# Side-chain replacements in a minibinder against phosphopantetheine adenylyltransferase

The target is bacterial phosphopantetheine adenylyltransferase.

Target sequence: MKKKAVYAGSFDPPTNGHLYIIKRAAQLFDELDVAIGFNPVKQYTFSAPDRLALLRAVSKPYTNVTVGNLGNQLLVRYAQSIGARYVVRGIRSHDDYVFEHEIAMVMNKIAPEIEVVYMMPPAELAEVSSSLVKELWSADGAHDVVKQYVPDAVFEKMLQNKKTS

Starting minibinder: MSFRERLDRIEEILGGSGEDALERKRELEESDDDVDVHVERVDDDSFIFVVFLRDDKGREATLHFLVERDDGEVTVELLDVRPD

This is the structural model for those sequences.
């Protein structure tokens, strides 16, 4: 039986930490869907079309990866709709684990047929987050630093957005 | 406050005696500065509450609750939890 997973998040923007998880999950599962979500009360830095395009760009080397948009759907319903029985999450620290464990207990109650799989990036990627990237980008003189934390396609998009602002 | 304690508080507010969905949204947001709420009407007696949680470490989650009122009784069902 083929094993299909979903890796959902905001990806606002995708980072090298996200790319590591995509690569590893693509190696572990037969199929991987990388999906953006939408929360109507959250403000996003990158539009949904841009985030989808960026995910497609960074996932292109992996033939078993698809890019999806779950929108405001329930994650468990989205996973079911694409035949995914696994949800992949990244854990960067033991504090992340405590948070994710509590969520996994709730998700198991709601949808016991879905199994949560955690992956831990190496130490040098554990400090990377979309929030850190955005914070560094807004700081004077930090653009060179940002380049090392995001895939090339993401960095080029950030440069494009700066030219139009 | 742990995620479980925050979840319990949210369910208590959503299951309260108030009838106005916007009033429940206001109560949730007033009870916790790191909560934002969006309300969608499903029909005359039911609503979806989309609740966005943040913690002091920058972790985020989205919760979907179905809140139904039938003849004075209120039920609250957590439909989904989505970590970001």

All structures are predicted, and every binding outcome is computed from their interfaces rather than measured.

(1) The first round makes the binder replacements Leu79Trp and Arg82Ser, and predicted binding is weaker. In the starting design, both sit on strand 4: Leu79 rests against target Leu74, while Arg82 hydrogen-bonds to the backbone of target Phe38 and Gly71. The variant cannot be placed reliably, so its contacts are unknown.

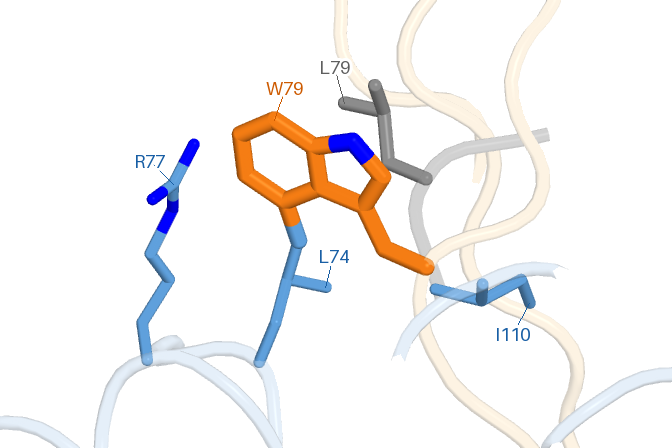
Leu79Trp is shown with target Leu74, Arg77 and Ile110, the old side chain in gray, the new in orange and the target residues in blue. Each close-up shows one of several predicted models, with close polar atoms joined by dashes; a bond that most other predictions lack is treated as absent in the text.

(2) Arg59Glu with Asp80Glu is strongly disfavored by the calculation. Binder Arg59, on strand 3, originally forms a salt bridge with target Asp96, and binder Asp80, on strand 4, hydrogen-bonds to the backbone of target Leu75. No dependable pose emerges, although repulsion between Glu59 and target Asp95 and Asp96 is a plausible contributor.

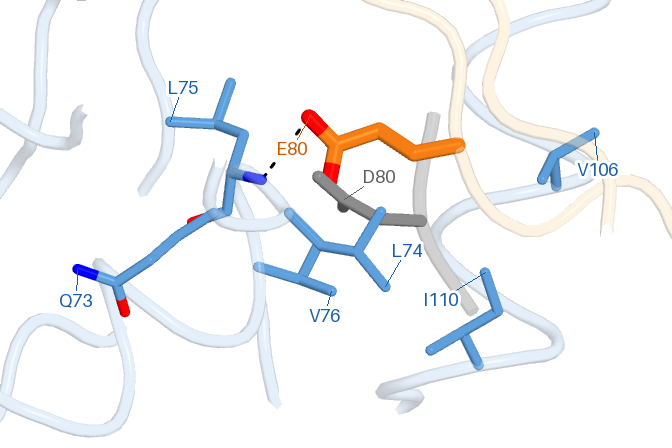
Asp80Glu is shown with target Leu74, Leu75 and Val76.

(3) Leu28Val and Val50Ile are predicted to strengthen binding, and both enter the running best. Position 28, on helix 2, has no persistent target contact before or after. On strand 2, Ile50 meets target Pro40 as valine did, and its extra carbon may fit the ring more snugly. Elsewhere, binder Asp84 gains hydrogen bonds to target Ser10.

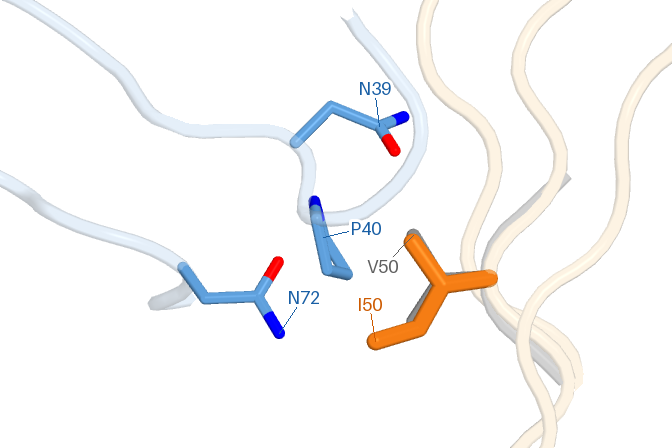
Val50Ile appears beside target Asn39, Pro40 and Asn72.

(4) With Phe3Asn and Arg82Phe, the design is far inferior by the score. On helix 1, Phe3 lies against target Glu102 and Ile103, whereas Asn3 meets target Phe99 in a shifted pose. Phe82 retains contact with target Leu70, but its ring cannot reproduce arginine's hydrogen bonds to the target backbone. Either loss could be responsible.

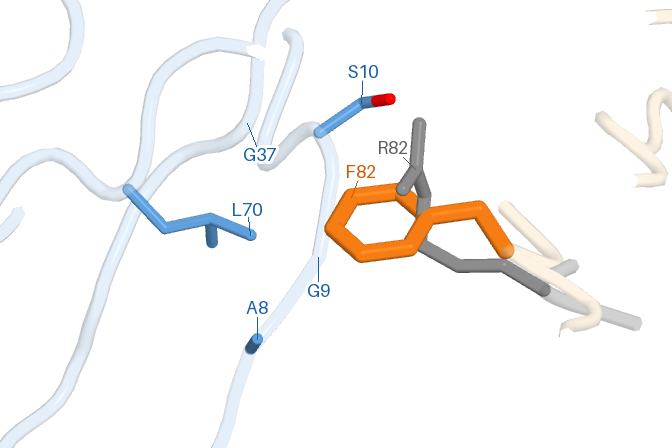
Arg82Phe is shown near target Ser10, Gly37 and Leu70, with the old binder laid onto the new pose.

(5) Leu78Ala and Val81Ala, both on strand 4, are predicted to weaken binding. Leu78 lies against target Ile110, which Ala78 only grazes. Val81 contacts target Ile103, Val106 and Met107, of which Ala81 keeps only Val106. The paired methyl groups probably cover too little of this hydrophobic helical surface.

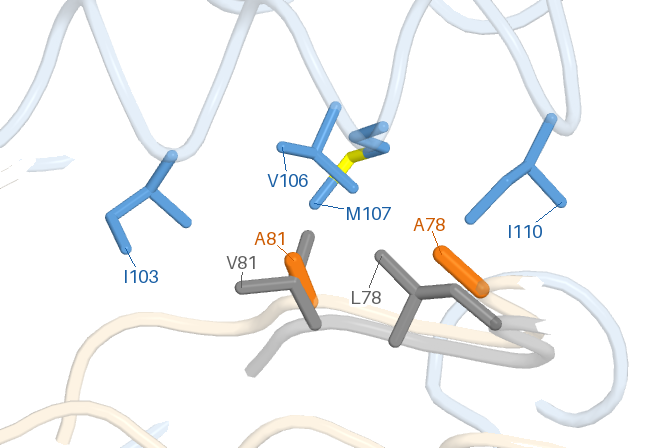
Val81Ala and Leu78Ala are drawn with target Ile103, Val106, Met107 and Ile110.

(6) This round combines Phe52Asn and Asp80Ile, and predicted binding is much weaker. In the running best, Phe52 on strand 2 lies along target Asn39, Val41 and Lys42. The variant's placement is uncertain, but asparagine offers that loop less nonpolar surface, and an isoleucine side chain cannot hydrogen-bond to the backbone of target Leu75.

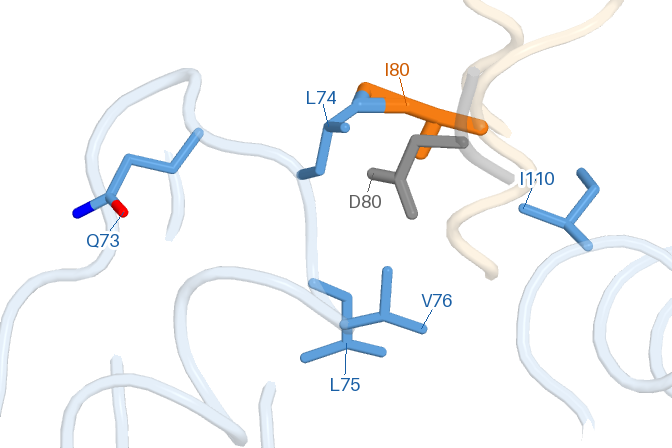
Asp80Ile appears with target Gln73, Leu74 and Leu75.

(7) The calculation strongly disfavors Leu7Arg with Phe52Val. Leu7, on helix 1, only brushes target Val106, and the variant yields no trustworthy pose. A charge near that hydrophobic residue could be costly, as could a short, branched replacement for the ring against target Val41 and Lys42.

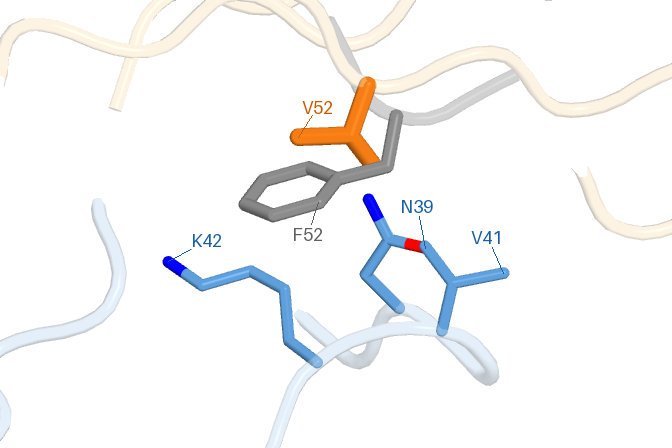
Phe52Val is shown beside target Asn39, Val41 and Lys42.

(8) The design carrying Phe52Leu and Pro83Ala is predicted to bind more tightly and becomes the running best. Leu52 keeps contact with target Val41 and Lys42 but leaves Asn39. On strand 4, Ala83 preserves the backbone hydrogen bond to target Arg89, without proline's packing against Arg89 and Ile103. Binder Asp55 newly meets target Phe99, but the changes are mostly losses and do not readily explain the gain.

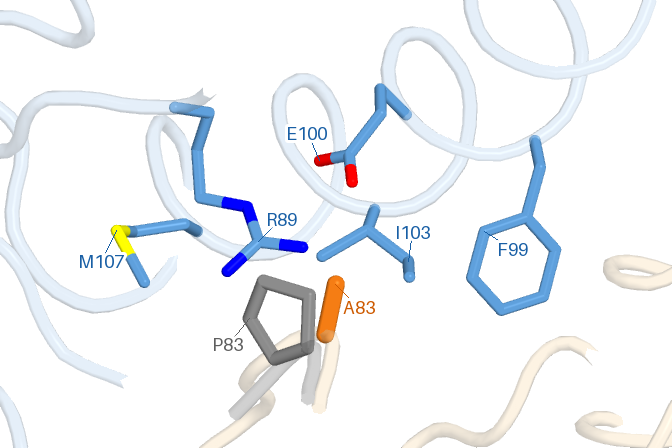
Pro83Ala is drawn with target Arg89, Glu100 and Ile103.

(9) Lys57Leu and Leu78Val leave predicted binding about the same, and neither is retained. In a binder loop, Leu57 exchanges lysine's salt bridge to target Asp95 for simple packing, while Val78 still reaches target Ile110. The salt bridge therefore seems dispensable, unless the two replacements offset each other.

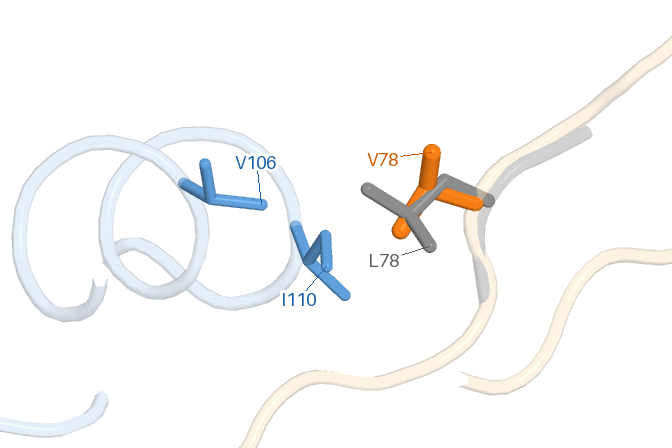
Leu78Val appears beside target Val106 and Ile110.

(10) His64Tyr with Arg82Gln is inferior by the score. Either ring at position 64, on strand 3, rests on target Leu74. Gln82 hydrogen-bonds to the backbone of target Gln73 instead of Phe38 and loses target Leu70, which suggests that arginine's reach or charge suits this site.

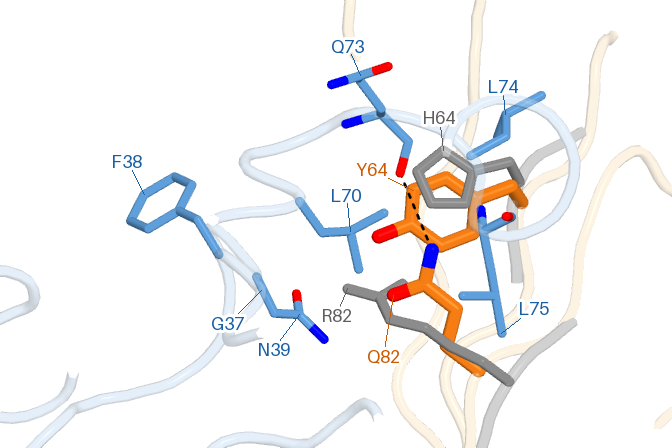
Arg82Gln and His64Tyr are shown with target Phe38, Leu70, Gln73 and Leu74.

(11) Thr62Arg and Leu78Tyr are predicted to weaken binding greatly. On strand 3, the hydrogen bond from Thr62 to target Asn39 gives way to one from Arg62 to the backbone of target Phe38. Tyr78 extends beyond target Ile110 to Val106 and Lys109. Binder Asp36 and His38, however, lose target Val41 and Pro40, so the added bulk may unseat strand 1.

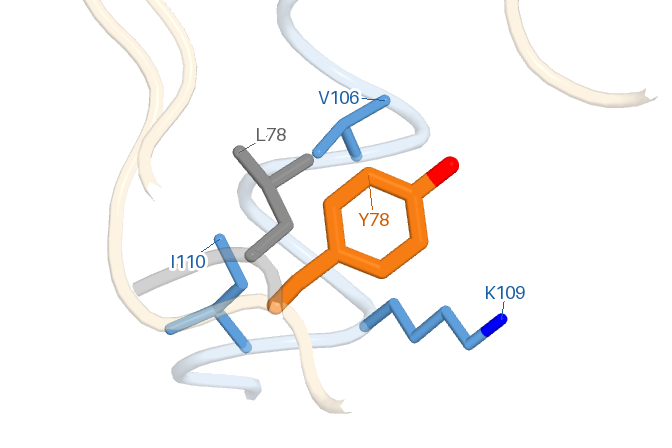
Leu78Tyr is drawn with target Val106, Lys109 and Ile110.

(12) With Ile50Asn and Arg59Trp, the design is predicted to bind far more weakly. Asn50 stays against target Pro40 and adds a hydrogen bond to target Asn72. Trp59 keeps target Phe99 but loses Asp95 and the salt bridge to Asp96. The new bond apparently cannot compensate for reduced nonpolar surface at one site and lost polar pairing at the other.

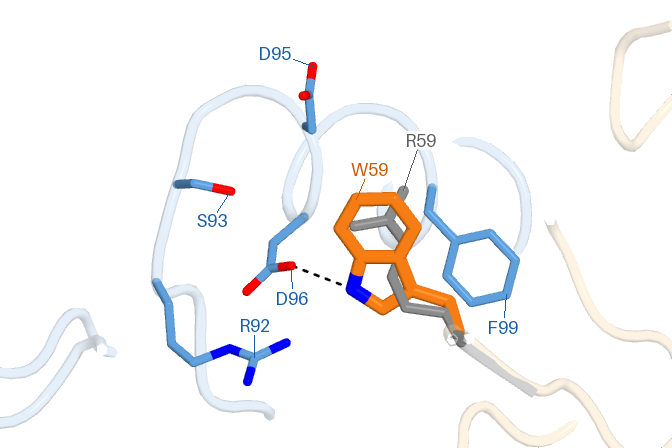
Arg59Trp appears with target Asp95, Asp96 and Phe99.

(13) Ala61Tyr and Leu79Ile are disfavored by the calculation. On strand 3, Ala61 scarcely reaches target Phe99 and Ile103, whereas Tyr61 packs against both and hydrogen-bonds to target Glu100. Ile79 maintains the contact with target Leu74. Binder Arg59 loses its packing against target Asp95 and Phe99, perhaps because the tyrosine crowds it.

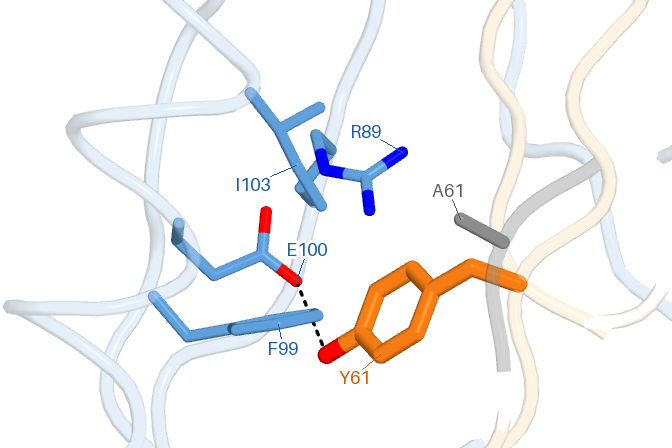
Ala61Tyr is shown beside target Phe99, Glu100 and Ile103.

(14) After Leu52Ile and Val81Leu, predicted binding is much weaker. Ile52 keeps target Val41 but trades Lys42 for Asn39, and Leu81, though larger than valine, loses target Met107. Binder Arg82 also loses its hydrogen bond to the backbone of target Phe38. Since both replacements remain hydrophobic, shape probably matters at one or both sites.

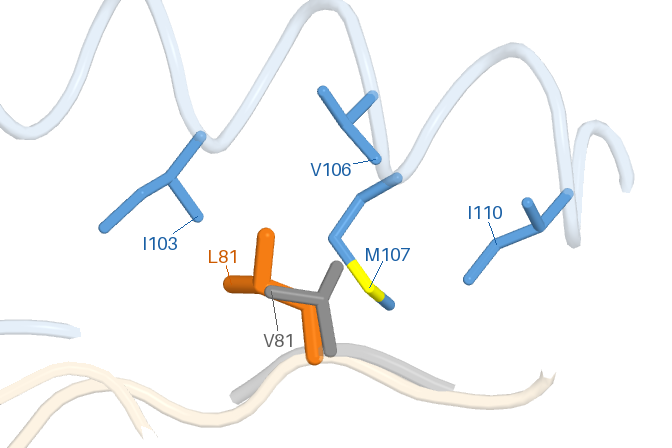
Val81Leu is drawn with target Ile103, Val106 and Met107.

(15) Arg4Leu with Arg59His is superior by the score, and both are carried forward. On helix 1, Arg4 makes a backbone hydrogen bond to target Glu102, whereas Leu4 packs against target Glu102 and Met105. His59 keeps contact with target Asp95 and Phe99 and replaces the salt bridge to Asp96 with a hydrogen bond. The gain may reflect the new packing, the compact polar ring, or both.

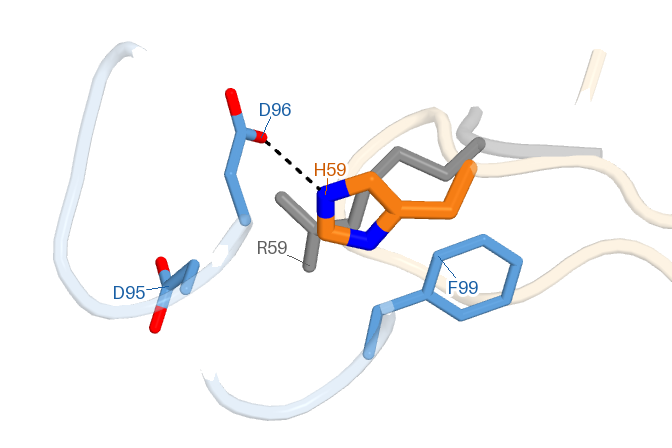
Arg59His appears beside target Asp95, Asp96 and Phe99.

(16) Ile50Phe and Leu78Met are predicted to weaken binding. Phe50 meets target Pro40 as isoleucine does, and Met78 settles against target Val106 and Ile110, which Leu78 only skims in the running best. These contacts do not account for the decline.

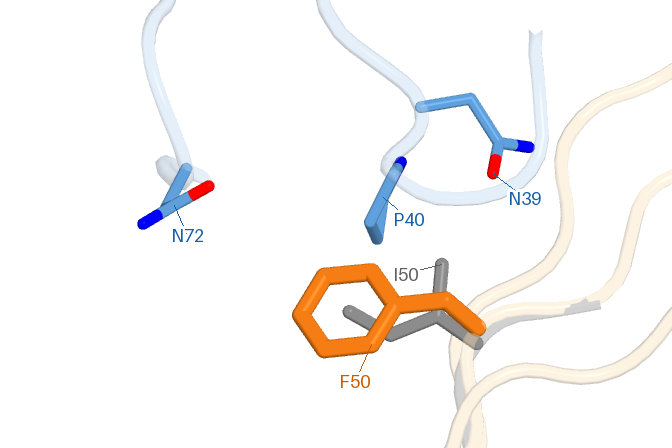
Ile50Phe is shown with target Asn39, Pro40 and Asn72.

The best design overall comes from round 15. It carries Arg4Leu, Leu28Val, Val50Ile, Phe52Leu, Arg59His and Pro83Ala, and its predicted binding is far stronger than that of the starting design, with a confidently modelled interface.

Final sequence: MSFLERLDRIEEILGGSGEDALERKREVEESDDDVDVHVERVDDDSFIFIVLLRDDKGHEATLHFLVERDDGEVTVELLDVRAD

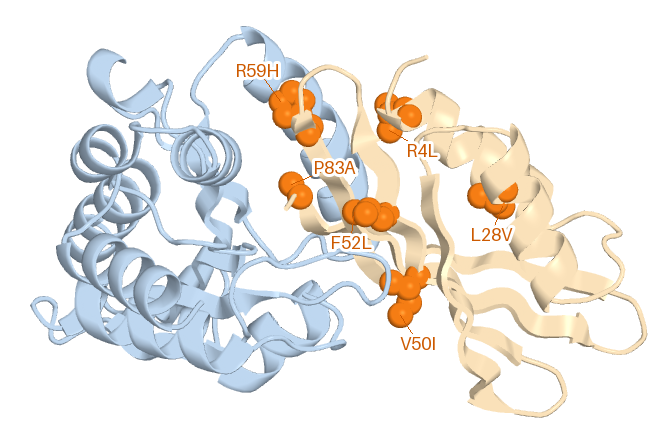
The final complex is shown with the target in pale blue, the binder in pale orange and the side chains that differ from the start as orange spheres.

Because replacements come in pairs, preferences at single positions remain inferences. Against the target's helical surface from Glu102 to Ile110, the predictions favor nonpolar binder residues: Phe3, Leu4, Leu7, Val81, and leucine or valine at position 78. Against the target loop from Pro40 to Lys42, they favor binder Ile50 and Leu52.

The favored polar residues on the binder are Arg82 and Asp80, which bond to the target backbone at Phe38 and Leu75, and histidine or arginine at position 59, which engages target Asp96. The best design also keeps binder Thr62 paired with target Asn39, Glu60 and Asp84 with target Lys42, and the Ala83 backbone with target Arg89.

The predictions disfavor designs that replace binder Arg82 or Asp80, put glutamate or tryptophan at position 59, trim both 78 and 81 to alanine, or add large side chains at 50, 61, 62 or 78. Extra contacts at one residue often accompany losses elsewhere, so the calculation appears to favor side chains that fit without disturbing the rest of the interface.